Student: Which surface of the target, the chaperone ClpB from Eubacteriales, does this minibinder cover? Here are the sequences.

Target: MLKTSFRPEFLNRLDEIVFYRPLTKADLIKIIDLLIADLEKRLANRQLKVTVTDKAKEYIVETGSDPVYGARPLKRYIQSKVETLLARRIIADDAEPGSTLVIDKNEDGLFVR

Starting binder: PSLREIAREYFGPEGEEEGEEAVEAFEKGKDAAIAFVDKMAEKPYATLAFNFVLEVLDVEANQ

Predicted structure:
Amino acid sequence: MLKTSFRPEFLNRLDEIVFYRPLTKADLIKIIDLLIADLEKRLANRQLKVTVTDKAKEYIVETGSDPVYGARPLKRYIQSKVETLLARRIIADDAEPGSTLVIDKNEDGLFVR
Amino acid sequence: PSLREIAREYFGPEGEEEGEEAVEAFEKGKDAAIAFVDKMAEKPYATLAFNFVLEVLDVEANQ
């Protein structure tokens, strides 16, 4: 619940330097939600929505985050994994306007339901 | 716009090989296009490939 007290100009100078305050799991889940919302904005004019299950969010935190480096590795992970999964599904299924793409987790990892 | 024009816009002169690869893949069909997207995910082109896919489908939907 308590916010990190970093000032914006401090963070602007640290893109190559390690954060000294690790992010909690709850912080990382909020970052995932924001990144997915941003991704959904890029899909909105194609009438597609994106939902990520709780299982998938936990998996993304476990495999794509680094508590020391924060959100940058997580953003890169979502770009390389989630966006690719969505692209594959859109090509394969011809995702219909108005549909929702659901990112879920199974024994093999992330998939689009 | 043609598929080649879209690829040139998204991959640019630095990504000319990737752009030609994209055109060839999408002309072959869905399986080749999916393989191309998977290949780009192994490079720093995952988001460019994603945005390219969205543009190609948007153009096709407006035909």

Tutor: It covers a mostly helical patch, where the target's A87, I90 and I91 offer nonpolar surface, bordered by charged R42, R46, E83, R88 and D94. The binder's third and fourth helices supply most contacts. All structures and outcomes here are computed predictions, untested by experiment. Each candidate is compared with the template, the best design so far.

Student: What happens with F to W at position 36, M to Q at 40, A to P at 46 and T to S at 47?

Tutor: The candidate ranks about the same, so the template stays. Binder positions 36 and 40 make no lasting target contact. The proline rests against the target's Q79 and S80, which alanine only grazes. Serine keeps threonine's hydrogen bond to the target's E83 and adds one to Q79, without net benefit.

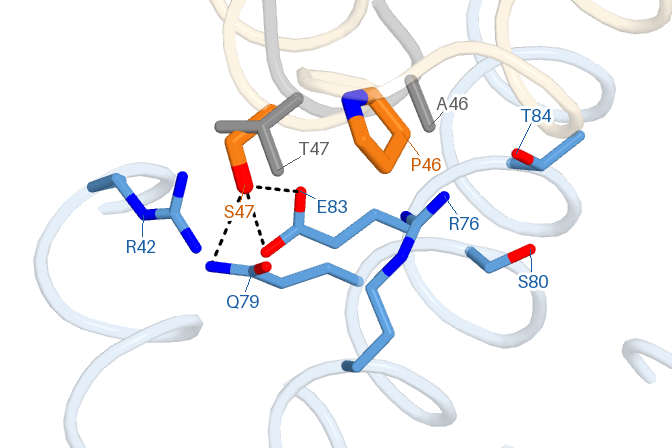
T to S at 47 and A to P at 46 near the target's Q79, S80 and E83, with old side chains gray, new ones orange and target residues blue. In every panel, a dashed line is a polar contact in that particular model; the discussion ignores those that don't recur across predictions.

Student: And G to E at position 15, A to G at 41, F to L at 50 and E to Y at 55?

Tutor: Predicted affinity is essentially unchanged, and none is kept. The binder's F50 spans the target's L39, R42, L43, E83 and A87, while leucine retains only E83 and A87, so the ring may be dispensable. Glycine loosens the contact with the target's T84, and neither new residue at 15 or 55 engages the target.

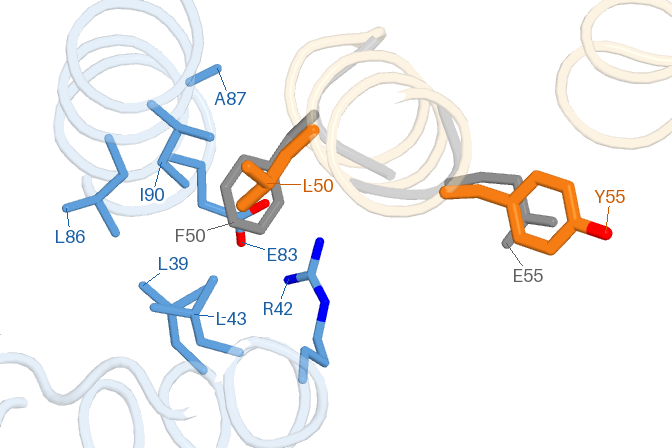
F to L at 50 and E to Y at 55, with the target's L39, R42, E83 and A87.

Student: In helix 4, what about T to Y at position 47, V to M at 53, L to Q at 54 and D to Q at 58?

Tutor: This ranks worse and is dropped. Tyrosine lies against the target's R42 and Q79 but loses the bond to E83. Methionine reaches more nonpolar surface, while the binder's Q54 trades packing on the target's L43 for hydrogen bonds to R46 and the R42 backbone. Position 58 stays marginal. The new contacts apparently fail to repay the losses.

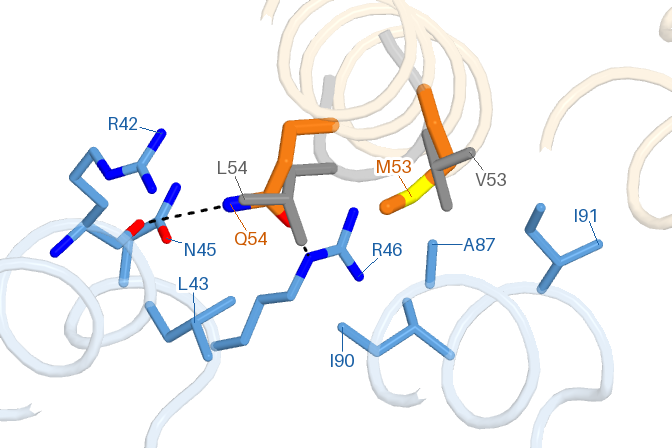
L to Q at 54 and V to M at 53, with the target's R42, R46, I90 and I91.

Student: Suppose we take A to V at position 41, F to V at 50 and V to L at 53?

Tutor: By the model, binding is far less likely, and no reliable complex emerges. In the template, which stays, these residues meet the target's T84, A87 and I91, respectively. Enlarging two side chains while shrinking the central one may spoil the fit.

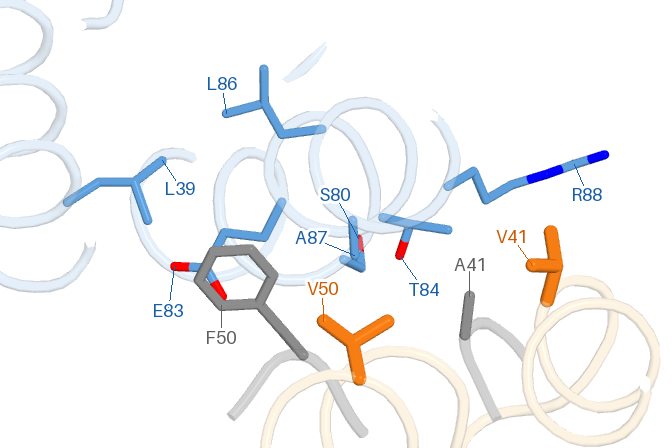
F to V at 50 and A to V at 41, with the target's E83, T84 and A87.

Student: How about A to R at position 46, F to D at 50 and L to Y at 54?

Tutor: These are expected to reduce affinity sharply, and are discarded. The binder's placement becomes uncertain, so I can only infer a cause. Aspartate would put a negative charge beside the target's E83, where a nonpolar ring sits, though either larger replacement could also interfere.

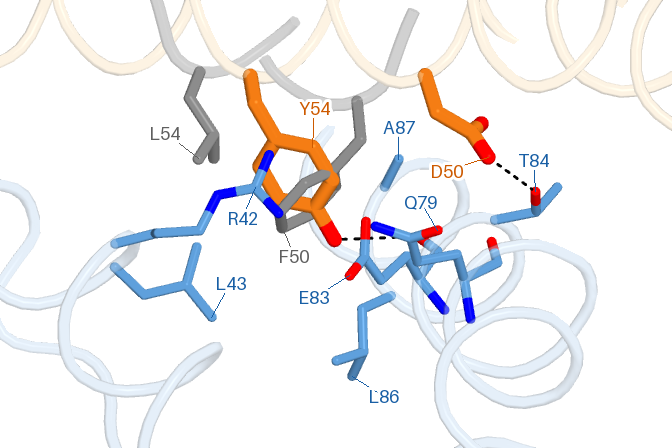
F to D at 50 and L to Y at 54, with the target's R42, L43, E83 and A87.

Student: What does N to D at position 51 do alone?

Tutor: It ranks better and becomes the template. The binder's N51 hydrogen-bonds to the target's R42, and aspartate turns that into a salt bridge. The shape hardly changes, so pairing opposite charges probably explains the gain.

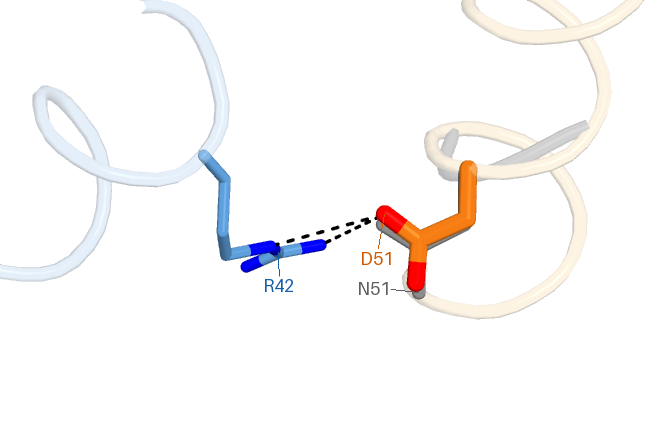
N to D at 51 beside the target's R42.

Student: Next, V to A at position 37, V to I at 53 and D to N at 58?

Tutor: The model makes this less likely to bind, so we leave it. The binder's V37 nestles against the target's T84 and A87, which alanine scarcely reaches. Isoleucine still meets the target's I91, and position 58 remains peripheral. Lost packing at 37 is the plausible cost.

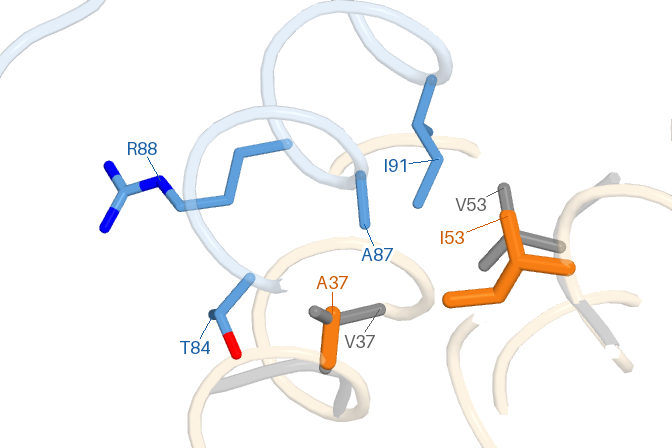
V to A at 37 and V to I at 53, with the target's T84, A87 and I91.

Student: And P to E at position 44, T to S at 47 and F to L at 50?

Tutor: Together they are expected to enhance affinity, and all enter the template. Serine bonds to the target's Q79 and E83, and its backbone to R42. Leucine again covers the target's E83 and A87, while loop position 44 makes no steady contact. The mutations at 47 and 50 each appear in earlier candidates that bring no gain, so the credit stays with the combination.

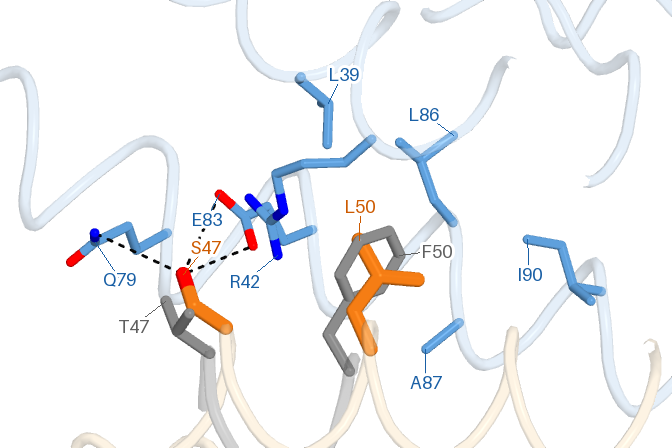
F to L at 50 and T to S at 47, with the target's R42, Q79, E83 and A87.

Student: What of I to V at position 34, A to G at 46 and D to N at 51?

Tutor: That ranks far worse, leaving the template unchanged. Valine keeps isoleucine's contacts with the target's R88 and I91, but asparagine gives up the R42 salt bridge for a hydrogen bond. Glycine may loosen helix 4, and the binder's K30 loses its bond to the target's A92 backbone. Several losses probably add up.

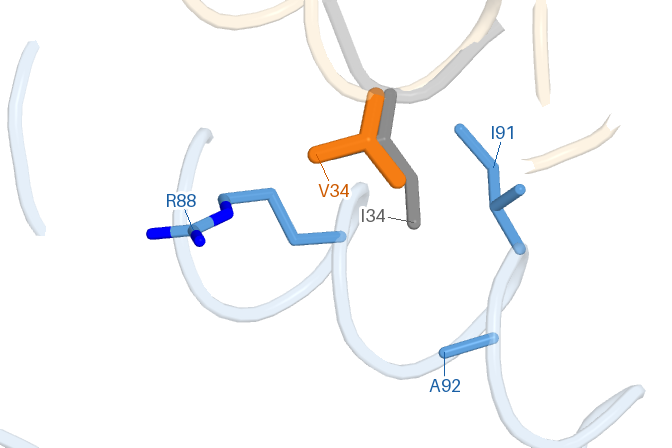
I to V at 34, with the target's R88, I91 and A92.

Student: Then Y to F at position 10, I to E at 34, F to W at 36 and D to L at 58?

Tutor: This candidate is more likely to bind, by the model, and becomes the template. The binder's E34 preserves the packing on the target's R88 and I91 and adds a salt bridge to R88. Glutamate suits a spot where a carbon chain can lie on nonpolar surface while its tip reaches a charge. The other mutations make little or no target contact, but could contribute indirectly.

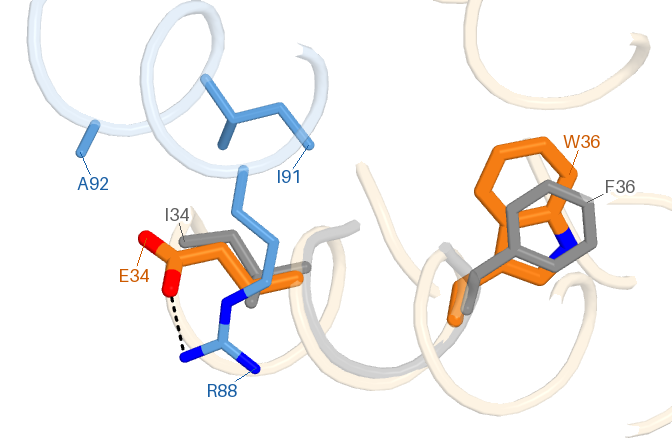
I to E at 34 and F to W at 36, with the target's R88, I91 and A92.

Student: What about A to R at position 46 by itself?

Tutor: Expected affinity falls steeply, so alanine stays. It lightly brushes the target's Q79, S80, E83 and T84, whereas arginine presses on Q79 and S80. Those contacts alone don't explain the drop. A long, positive side chain may be awkward here, near the target's R76.

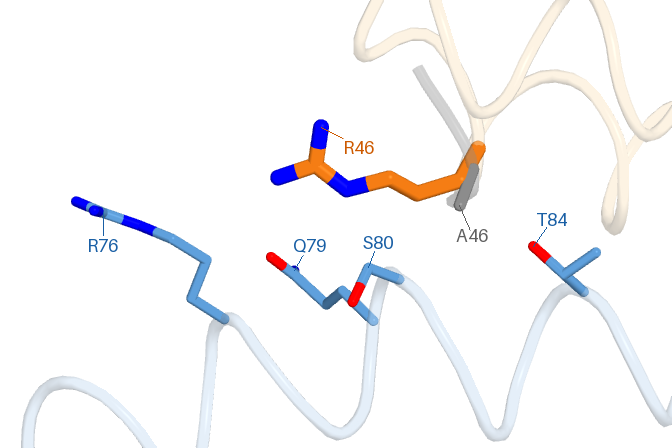
A to R at 46, with the target's R76, Q79, S80 and T84.

Student: And S to F at position 47?

Tutor: It ranks worse and isn't kept. The backbone bond to the target's R42 survives, but phenylalanine cannot hydrogen-bond to E83. Together with the earlier tyrosine, this suggests the site prefers a small side chain with a hydroxyl.

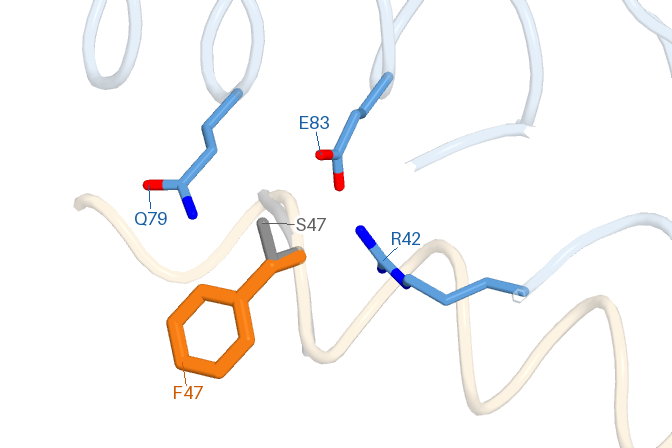
S to F at 47, with the target's R42, Q79 and E83.

Student: In helix 3, how do A to R at position 33, E to P at 34 and D to P at 38 fare?

Tutor: Binding becomes much less likely in the model, which finds no dependable arrangement, so the template holds. Prolines remove the acids that pair with the target's R88 and probably disrupt the helix. Arginine may also crowd the target's I91, where alanine fits.

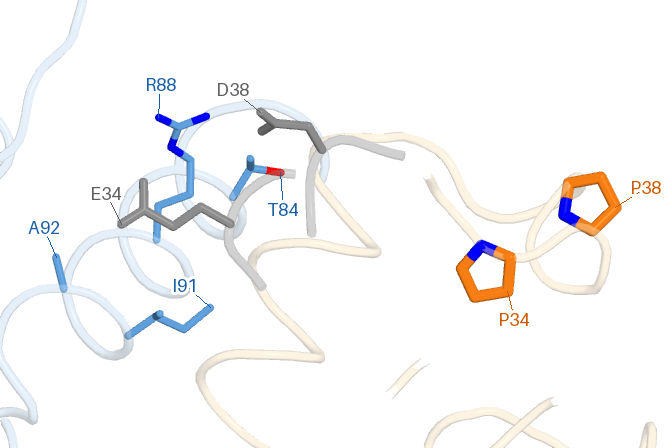
E to P at 34 and D to P at 38, overlaid on the template's pose near the target's R88 and I91.

Student: What follows from D to S at position 38, A to K at 46, L to K at 54 and L to F at 57?

Tutor: A large predicted loss of affinity, with no trustworthy pose, so we drop them. Serine cannot form the salt bridge with the target's R88, and the binder's K54 would bring positive charge to the target's R46. Lysine at binder position 46 resembles the unfavorable arginine. The ring's effect at 57, a fringe position, is unclear.

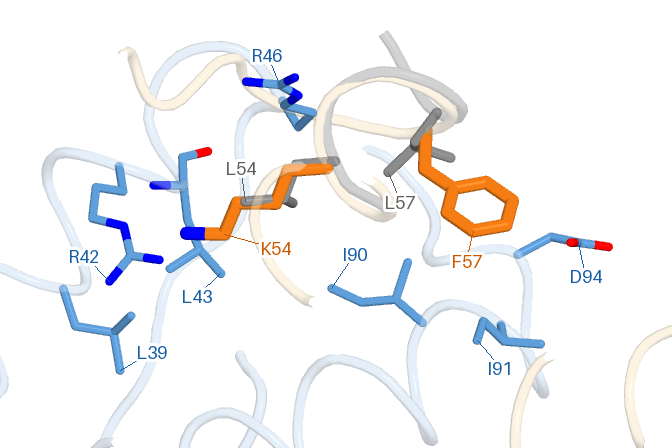
L to K at 54 and L to F at 57, overlaid on the template's pose near the target's R46, I90 and D94.

Student: And G to F at position 15, E to I at 34, Y to D at 45 and L to I at 50?

Tutor: The candidate ranks worse and is set aside. The binder's I34 still packs on the target's R88 and I91 and reaches A92, but the salt bridge disappears. At 50, isoleucine keeps leucine's partners, and positions 15 and 45 lack steady target contacts. This supports glutamate at 34 without isolating it.

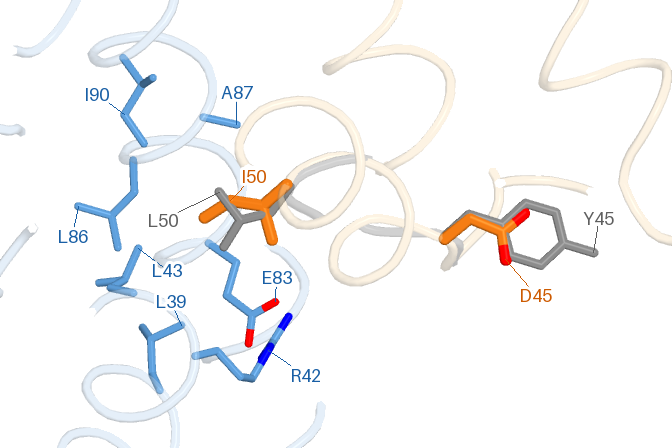
L to I at 50 and Y to D at 45, with the target's E83, L86 and A87.

Student: How about S to G at position 47, L to F at 54 and L to Y at 57?

Tutor: They are expected to reduce affinity greatly, and none carries forward. Phenylalanine spreads over the target's L43, R46 and L48, and tyrosine meets I91 and bonds to D94. However, position 54 loses its backbone bond to the target's R46, and glycine loses the bond to E83. Extra bulk seems a poor substitute.

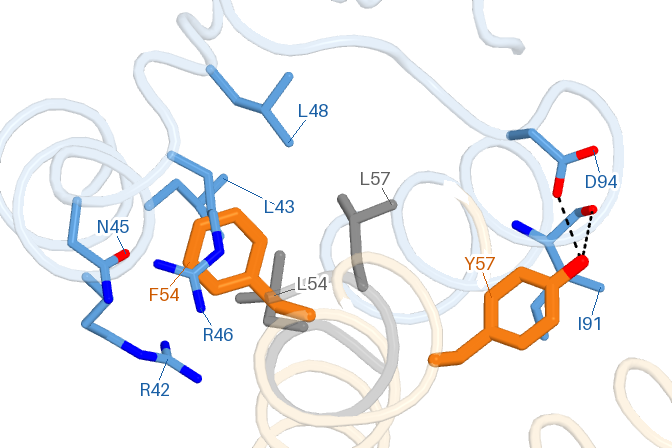
L to F at 54 and L to Y at 57, with the target's L43, R46, L48 and D94.

Student: What about K to R at position 30, D to A at 38 and L to E at 54?

Tutor: This ranks far worse, with no settled binding position, and the template stays. Alanine removes the charge facing the target's R88. Arginine may not reproduce lysine's bonds to the target's D94 and A92 backbone. Glutamate could in principle pair with the target's R46, but sacrifices leucine's nonpolar surface. The causes can't be separated.

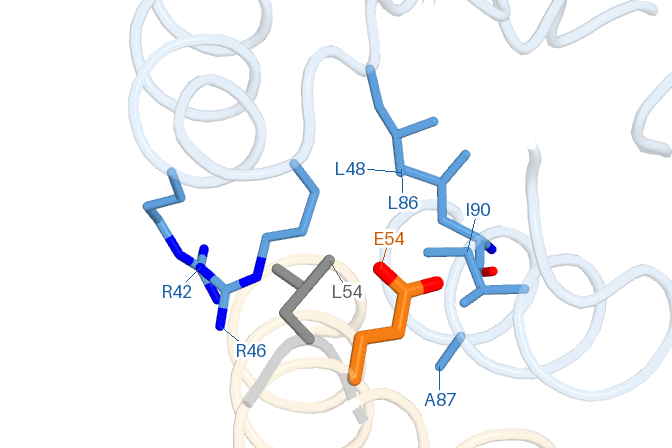
L to E at 54, overlaid on the template's pose near the target's R42, R46 and L48.

Student: Which design is best overall?

Tutor: The standing template, which ranks far better than the start and has a confidently predicted interface. It carries F10, E34, W36, E44, S47, L50, D51 and L58.

Final binder: PSLREIAREFFGPEGEEEGEEAVEAFEKGKDAAEAWVDKMAEKEYASLALDFVLEVLLVEANQ

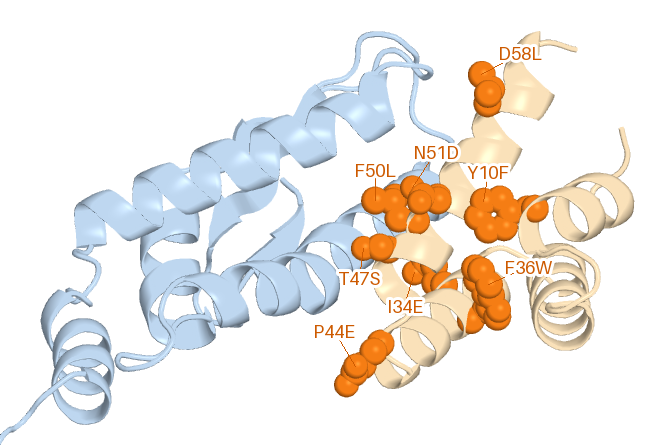
The final complex, with the target pale blue, the binder pale orange and side chains that differ from the start as orange spheres.

Student: So what does this target want from a binder?

Tutor: The predictions favor a nonpolar center edged with matching charges. The binder's F26, A33, V37, A41, L50 and V53 cover the target's surface from T84 to I91, and L54 lies against the target's R46. Around them, the binder's D51 pairs with R42, E34 and D38 with R88, E55 with R46, and K30 with D94. A small hydroxyl side chain at binder position 47 bonds to the target's E83.

Single mutations give the clearest evidence: favor aspartate at binder position 51, and avoid arginine at 46 and phenylalanine at 47. Grouped mutations argue more tentatively against shrinking V37, placing charge at 50, replacing L54, removing the acids facing the target's R88, or putting prolines inside helix 3.